User: The target is a RiboL-PSP-HEPN domain-containing protein from Burkholderia, possibly just one domain of it.

Target sequence: MRKVNPNDVKGDFTTFINDQIAYFDRSVARITAGQQHADADLSILAETTLHSAYVGFERFVSDLLIAYVNRDFSQYQASLKGAITNSVNSKFGAFGVARMAFTPIKHIKLDDLEVLVDPEGWNQTFSSVEKMKARFNDWVTPALRAGVTAIDDHNTKFIDSMRSVRNFIAHGSKGSKDIMNAALADIATGSPINAPLARGQHNLHVVGAYLKAKVNGVPRVKIYMTRIRDIAQTM

Starting minibinder: SKLEEFIDDLLKIFKKYAGLDGLPEDELYDALDKILEEAEKIKDPEEKQEYLFEQIMEAFSDFLKKHGKDHPLYDFFRYISKRR

Model: All structures and binding changes discussed here are computational predictions, unconfirmed by measurement.

User: Suppose the first step swaps in R78T on the binder's strand. Would that be an upgrade for binding?

Model: No, the prediction is more of a wash. Both arginine and threonine make a backbone-to-backbone hydrogen bond with target A101, which probably explains why the side chain matters little. The starting design remains the template for the next mutation.

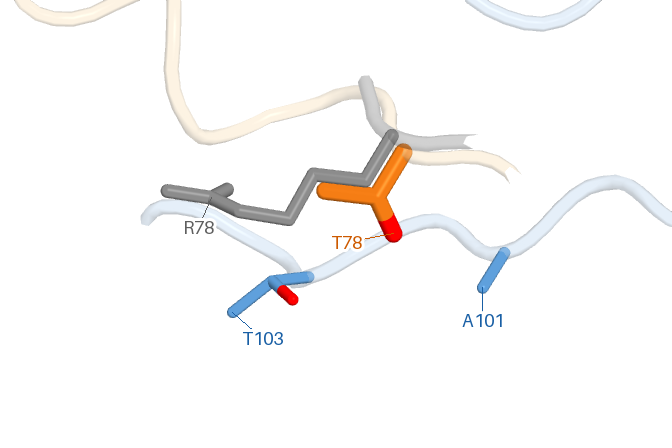
R78T beside target A101 and T103, with the old side chain gray, the new one orange and target residues blue. Dashes in these pictures mark polar contacts in a single prediction; the text counts only contacts that most of the models share.

User: Which way does F6M, in the binder's first helix, shift affinity?

Model: Sharply downward, by prediction. F6 lies against target S87, V88, K91 and F92, while methionine reaches only the last two. Binder K2 and L3 pick up contacts nearby, but the patch seems to need a broad ring. F6 stays.

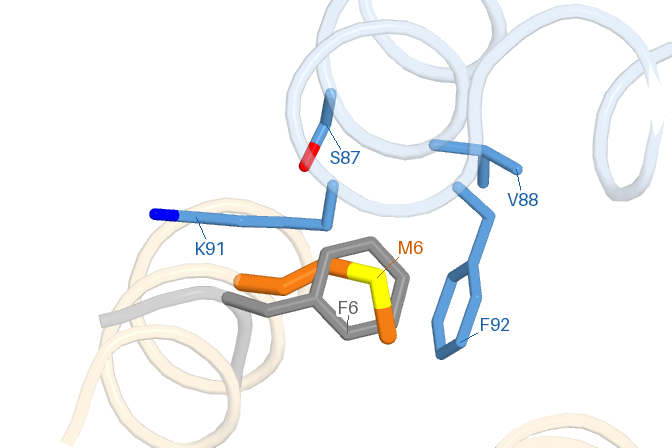
F6M with target S87, V88, K91 and F92.

User: True or false: with the loop mutation H71E, the binder no longer binds as well as the template.

Model: False; it is predicted to bind better. Histidine only grazes target V115 and L116, and glutamate has no lasting contact, so the contacts don't explain the gain. E71 joins the template.

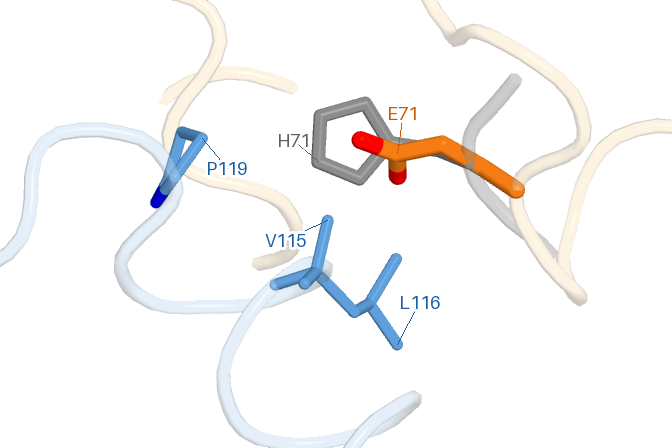
H71E near target V115, L116 and P119.

User: Is it correct to say that Q49L, in the third helix, outperforms the template?

Model: No, predicted binding is on par. Glutamine rests on target F95, and leucine adds F92, while binder E5 gains a salt bridge to target K91. Leucine is a reasonable partner for aromatic rings, but it brings no clear benefit, so Q49 stays.

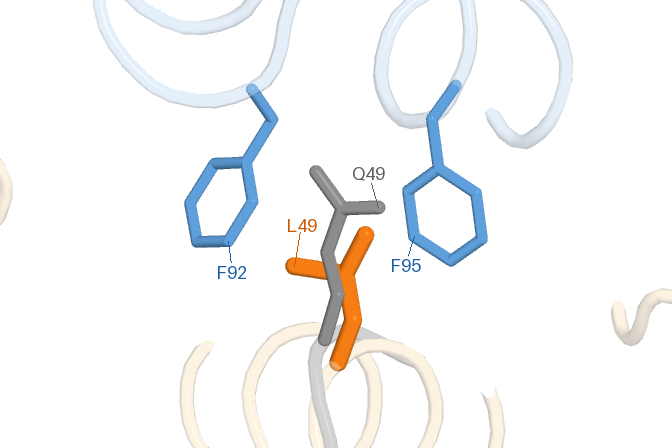
Q49L against target F92 and F95.

User: Suppose F6Y and F14Y go into the first helix together. An upgrade?

Model: No, a large predicted downgrade. Y6 keeps phenylalanine's contacts with target S87, V88, K91 and F92, but Y14 loses hold of target I84. A hydroxyl may be costly in such greasy surroundings, though either mutation could be responsible. Both are dropped.

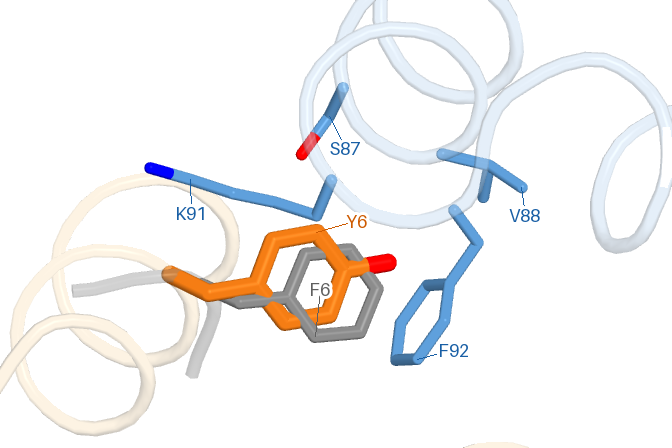
F6Y among target S87, V88, K91 and F92.

User: Predict the direction for Y17M in the first helix, L73F in the fourth and F77W in the strand.

Model: Downward; affinity likely drops. M17 retains the backbone hydrogen bond to target Y76, but gives up tyrosine's packing on target W139 and its hydrogen bond to S79. The binder's new F73 adds target L80 to its L116 contact, and W77 meets target I84, M100 and F102 as before. Losing the tyrosine is a plausible cause, though this step doesn't isolate it. The template is unchanged.

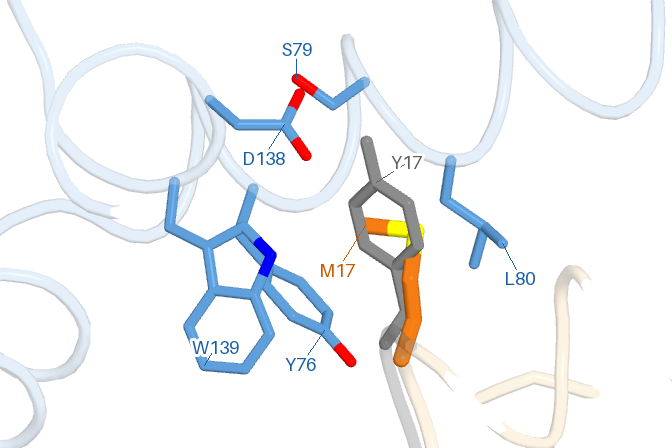
Y17M with target Y76, S79, L80, D138 and W139.

User: True or false: with L3H in the first helix and F53R in the third, the binder falls short of the template.

Model: True, and by a wide margin: the prediction finds no reliable bound arrangement. In the template, L3 touches target K91, and F53 sits among target V88, F92, F95, G96 and R99. Arginine would bring positive charge into a mostly nonpolar site beside another arginine, although L3H may contribute too. Neither is kept.

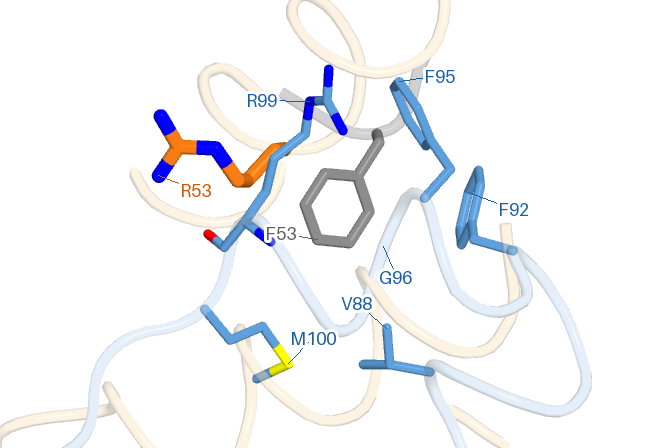
F53R, overlaid on the template's pose, with target V88, F92, F95, G96 and R99.

User: Does P72F, in the fourth helix, outperform the template?

Model: Yes, in the prediction it does. Proline contacts target I108 and L116; phenylalanine keeps L116 and trades I108 for target F73, Q77 and I105. Binder G19 also gains a backbone hydrogen bond with L116. The ring appears to fill a largely hydrophobic patch more fully, and F72 enters the template.

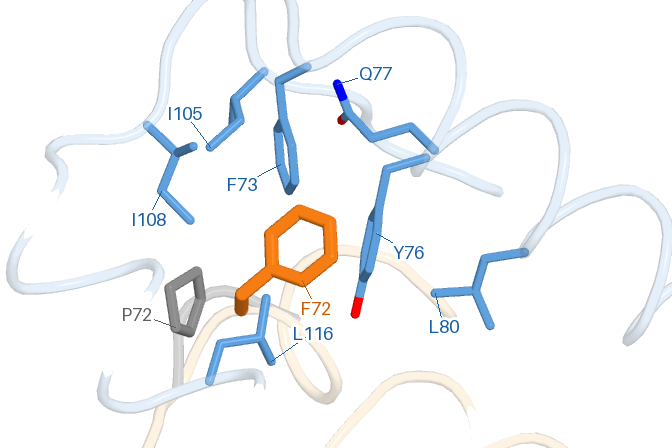
P72F with target F73, Q77, I105, I108 and L116.

User: Suppose we swap in F76Y, further along that helix. Is that an upgrade?

Model: No, it is predicted to be a wash. Tyrosine hydrogen-bonds to the backbone of target Q77 and still lies against target L80, F102, T103 and P104. It loses phenylalanine's packing with Q77 and K81 and the backbone bond to T103. These changes may offset each other, and F76 stays.

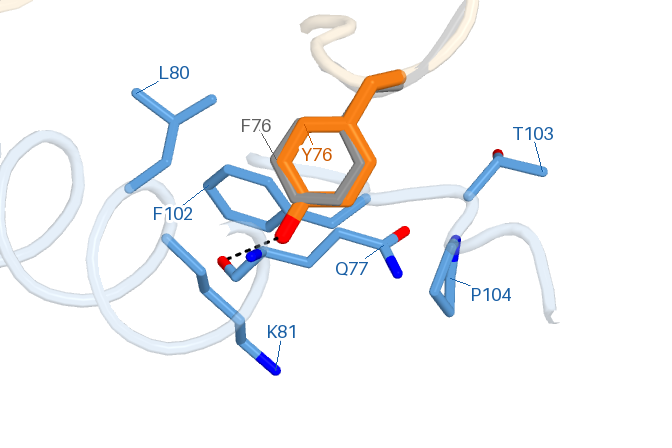
F76Y among target Q77, L80, K81, F102, T103 and P104.

User: Where does affinity go with D9E in the first helix, Q49E in the third and F77M in the strand?

Model: Steeply downward in the prediction, with no dependable placement on the target. In the template, D9 only brushes target S87, Q49 rests on target F95, and F77 contacts target I84, M100 and F102. Removing that ring or putting a charge against F95 could each hurt, but the effects can't be separated. All are discarded.

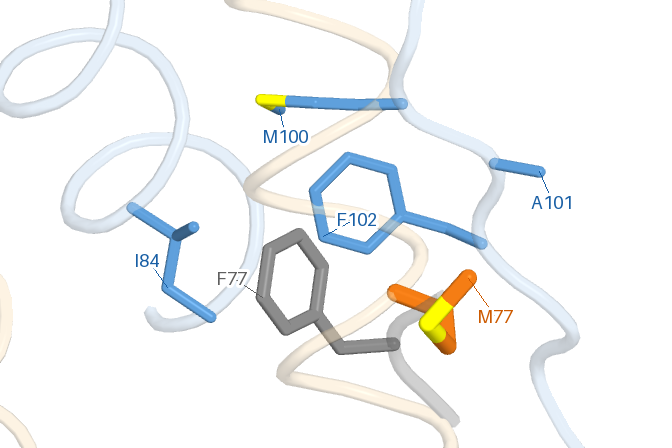
F77M, overlaid on the template's pose, with target I84, M100, A101 and F102.

User: True or false: K16F in the first helix, together with F76L, leaves binding weaker than the template's.

Model: True, it is predicted to be much weaker. F16 exchanges lysine's salt bridge with target D138 for packing against target R135, D138 and W139. L76 holds only target L80 and F102, losing Q77, K81, T103 and P104, along with the backbone bond to T103. Both the lost charge pair and the smaller footprint are plausible causes. The template stands.

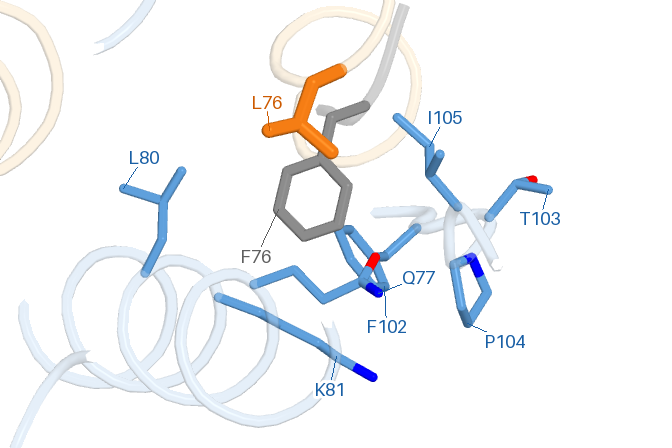
F76L with target Q77, L80, K81, F102, T103 and P104.

User: Is it correct that K16Y, paired with the loop mutation D70S, beats the template?

Model: Correct; it is predicted to bind better. In place of lysine's salt bridge, Y16 both packs against and hydrogen-bonds to target R135 and D138. S70 touches target L116 as aspartate does, while binder A18 and G19 lose their contacts there. A ring with a polar tip seems suited to the charged pair, although D70S may share the credit. Both carry forward.

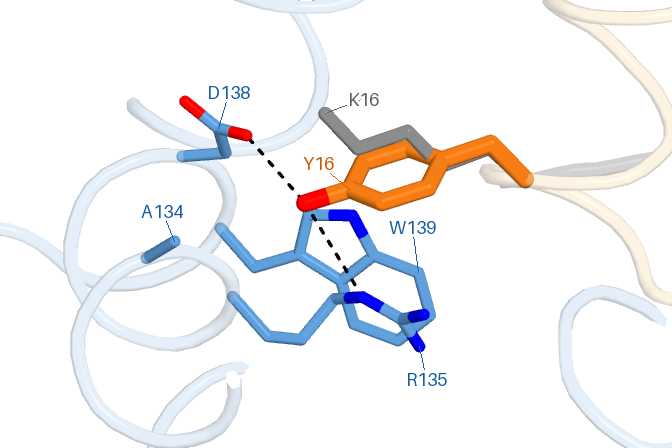
K16Y beside target R135, D138 and W139.

User: Suppose F76Y goes into this updated template. Would it be an upgrade here?

Model: No, another predicted wash. This time tyrosine preserves phenylalanine's contacts and adds the hydrogen bond to target Q77's backbone. That bond may only repay the cost of taking the hydroxyl out of water. F76 is retained.

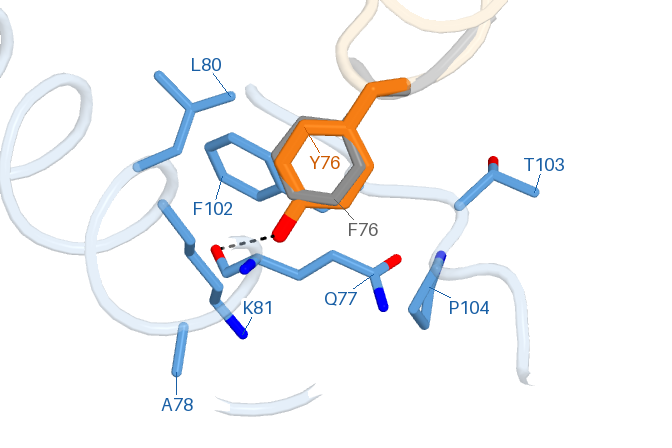
F76Y with target Q77, L80, K81, F102, T103 and P104.

User: Predict the shift from K2E in the first helix and E50D in the third.

Model: Neither direction; affinity is likely unchanged. K2 hardly reaches target K91, whereas E2 forms a salt bridge with it. D50 preserves glutamate's contact with target F95 and salt bridge to target R99. An extra charge pair near the binder's tip may be too exposed to add much. Neither mutation is adopted.

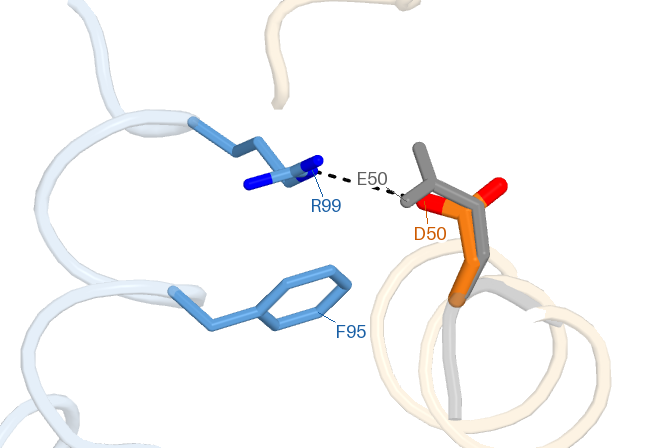
E50D beside target F95 and R99.

User: True or false: with K2A, D75N in the fourth helix and Y79V in the strand, the binder no longer matches the template.

Model: False; predicted binding improves. Before and after, these positions only skim the target: 2 at K91, 75 at T103, and 79 at R99 and M100. Elsewhere, binder R78 gains packing on target A101, and F53 loses target F95. Valine generally favors strands, which might help, but the contacts offer no clear explanation. All three enter the template.

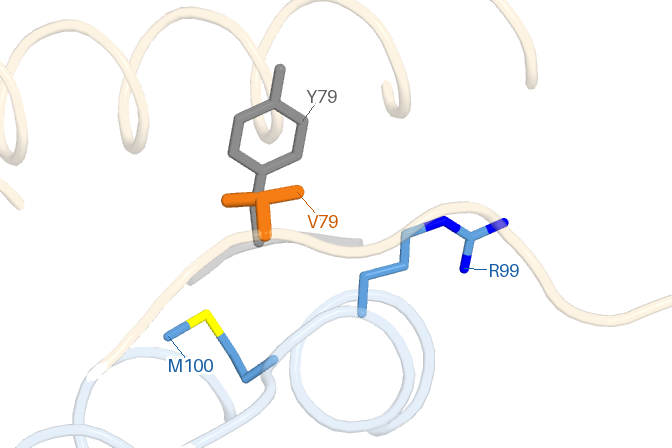
Y79V near target R99 and M100.

User: Is it correct to say that Y16L with F72L outperforms the template?

Model: Incorrect; it is predicted to underperform. L16 loses the hydrogen bonds to target R135 and D138 and scarcely touches them. L72 keeps target I105 and picks up I108, but lets go of target F73, Q77 and L116. Leucine may be too small at either site, so both rings stay.

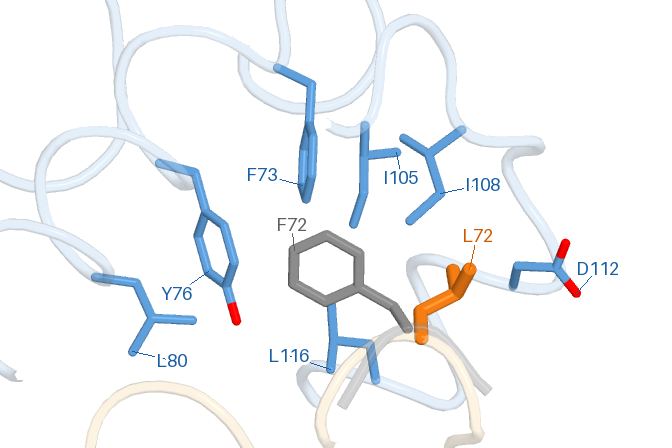
F72L with target F73, I105, I108 and L116.

User: Suppose Y16Q comes with M57V in the third helix. An upgrade?

Model: No, a predicted downgrade. Q16 still hydrogen-bonds to target D138, but loses the bond to R135 and the ring's packing. The shorter V57 no longer reaches target M100, and binder F53 loses that contact too. Either site could account for the drop, and the template keeps Y16 and M57.

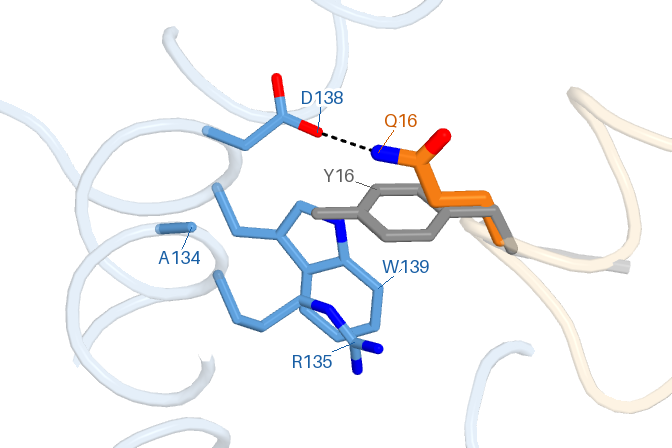
Y16Q beside target R135, D138 and W139.

User: Which way does I80K, in the loop after the strand, move affinity?

Model: Neither way, by prediction. Lysine keeps the backbone bond to target R99 and the packing along target R99, M100 and A101, and adds hydrogen bonds to A98 and R99. Its long carbon chain seems able to stand in for isoleucine, without a net gain. I80 stays.

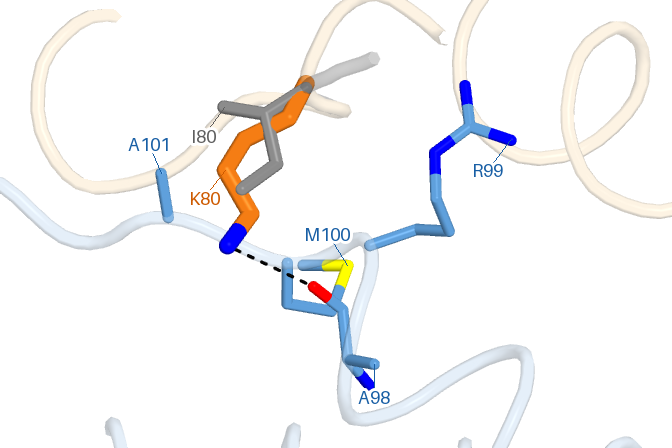
I80K along target A98, R99, M100 and A101.

User: Which design comes out best overall, and what does this target want from a binder?

Model: The best carries K2A, K16Y, D70S, H71E, P72F, D75N and Y79V. It is predicted to bind far better than the start, with a confidently modelled interface.

Final sequence: SALEEFIDDLLKIFKYYAGLDGLPEDELYDALDKILEEAEKIKDPEEKQEYLFEQIMEAFSDFLKKHGKSEFLYNFFRVISKRR

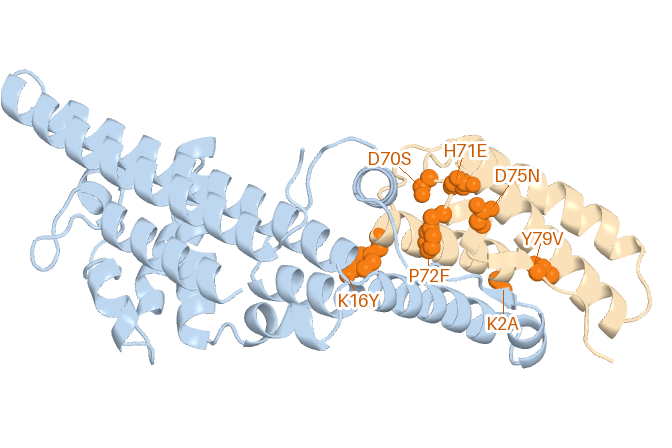
The final complex, with the target pale blue, the binder pale orange and side chains that differ from the start as orange spheres.

The predictions favor aromatic rings across the target's hydrophobic surfaces. Binder F6 and F53 cover the patch around target V88 and F92, binder F14 and F77 meet target I84, and binder F76 spans target L80 and F102, where tyrosine does about as well. Binder F72 lies against target F73, I105 and L116. The case is clearest for positions 6 and 72, where single mutations favor phenylalanine over methionine and proline, respectively.

Where packing meets polar groups, the favored designs use tyrosine: Y16 at target R135 and D138, and Y17 at target S79 and W139. They also keep M57 long enough to reach target M100. Binder positions 78 and 80 pair through their backbones with target A101 and R99, and tolerate the side chain swaps tried.

The predictions argue against shrinking the rings that carry the interface or putting charge or hydroxyls into its greasiest sites, though most of that evidence comes from combined mutations. An extra hydrogen bond or peripheral salt bridge is no assurance of better predicted affinity.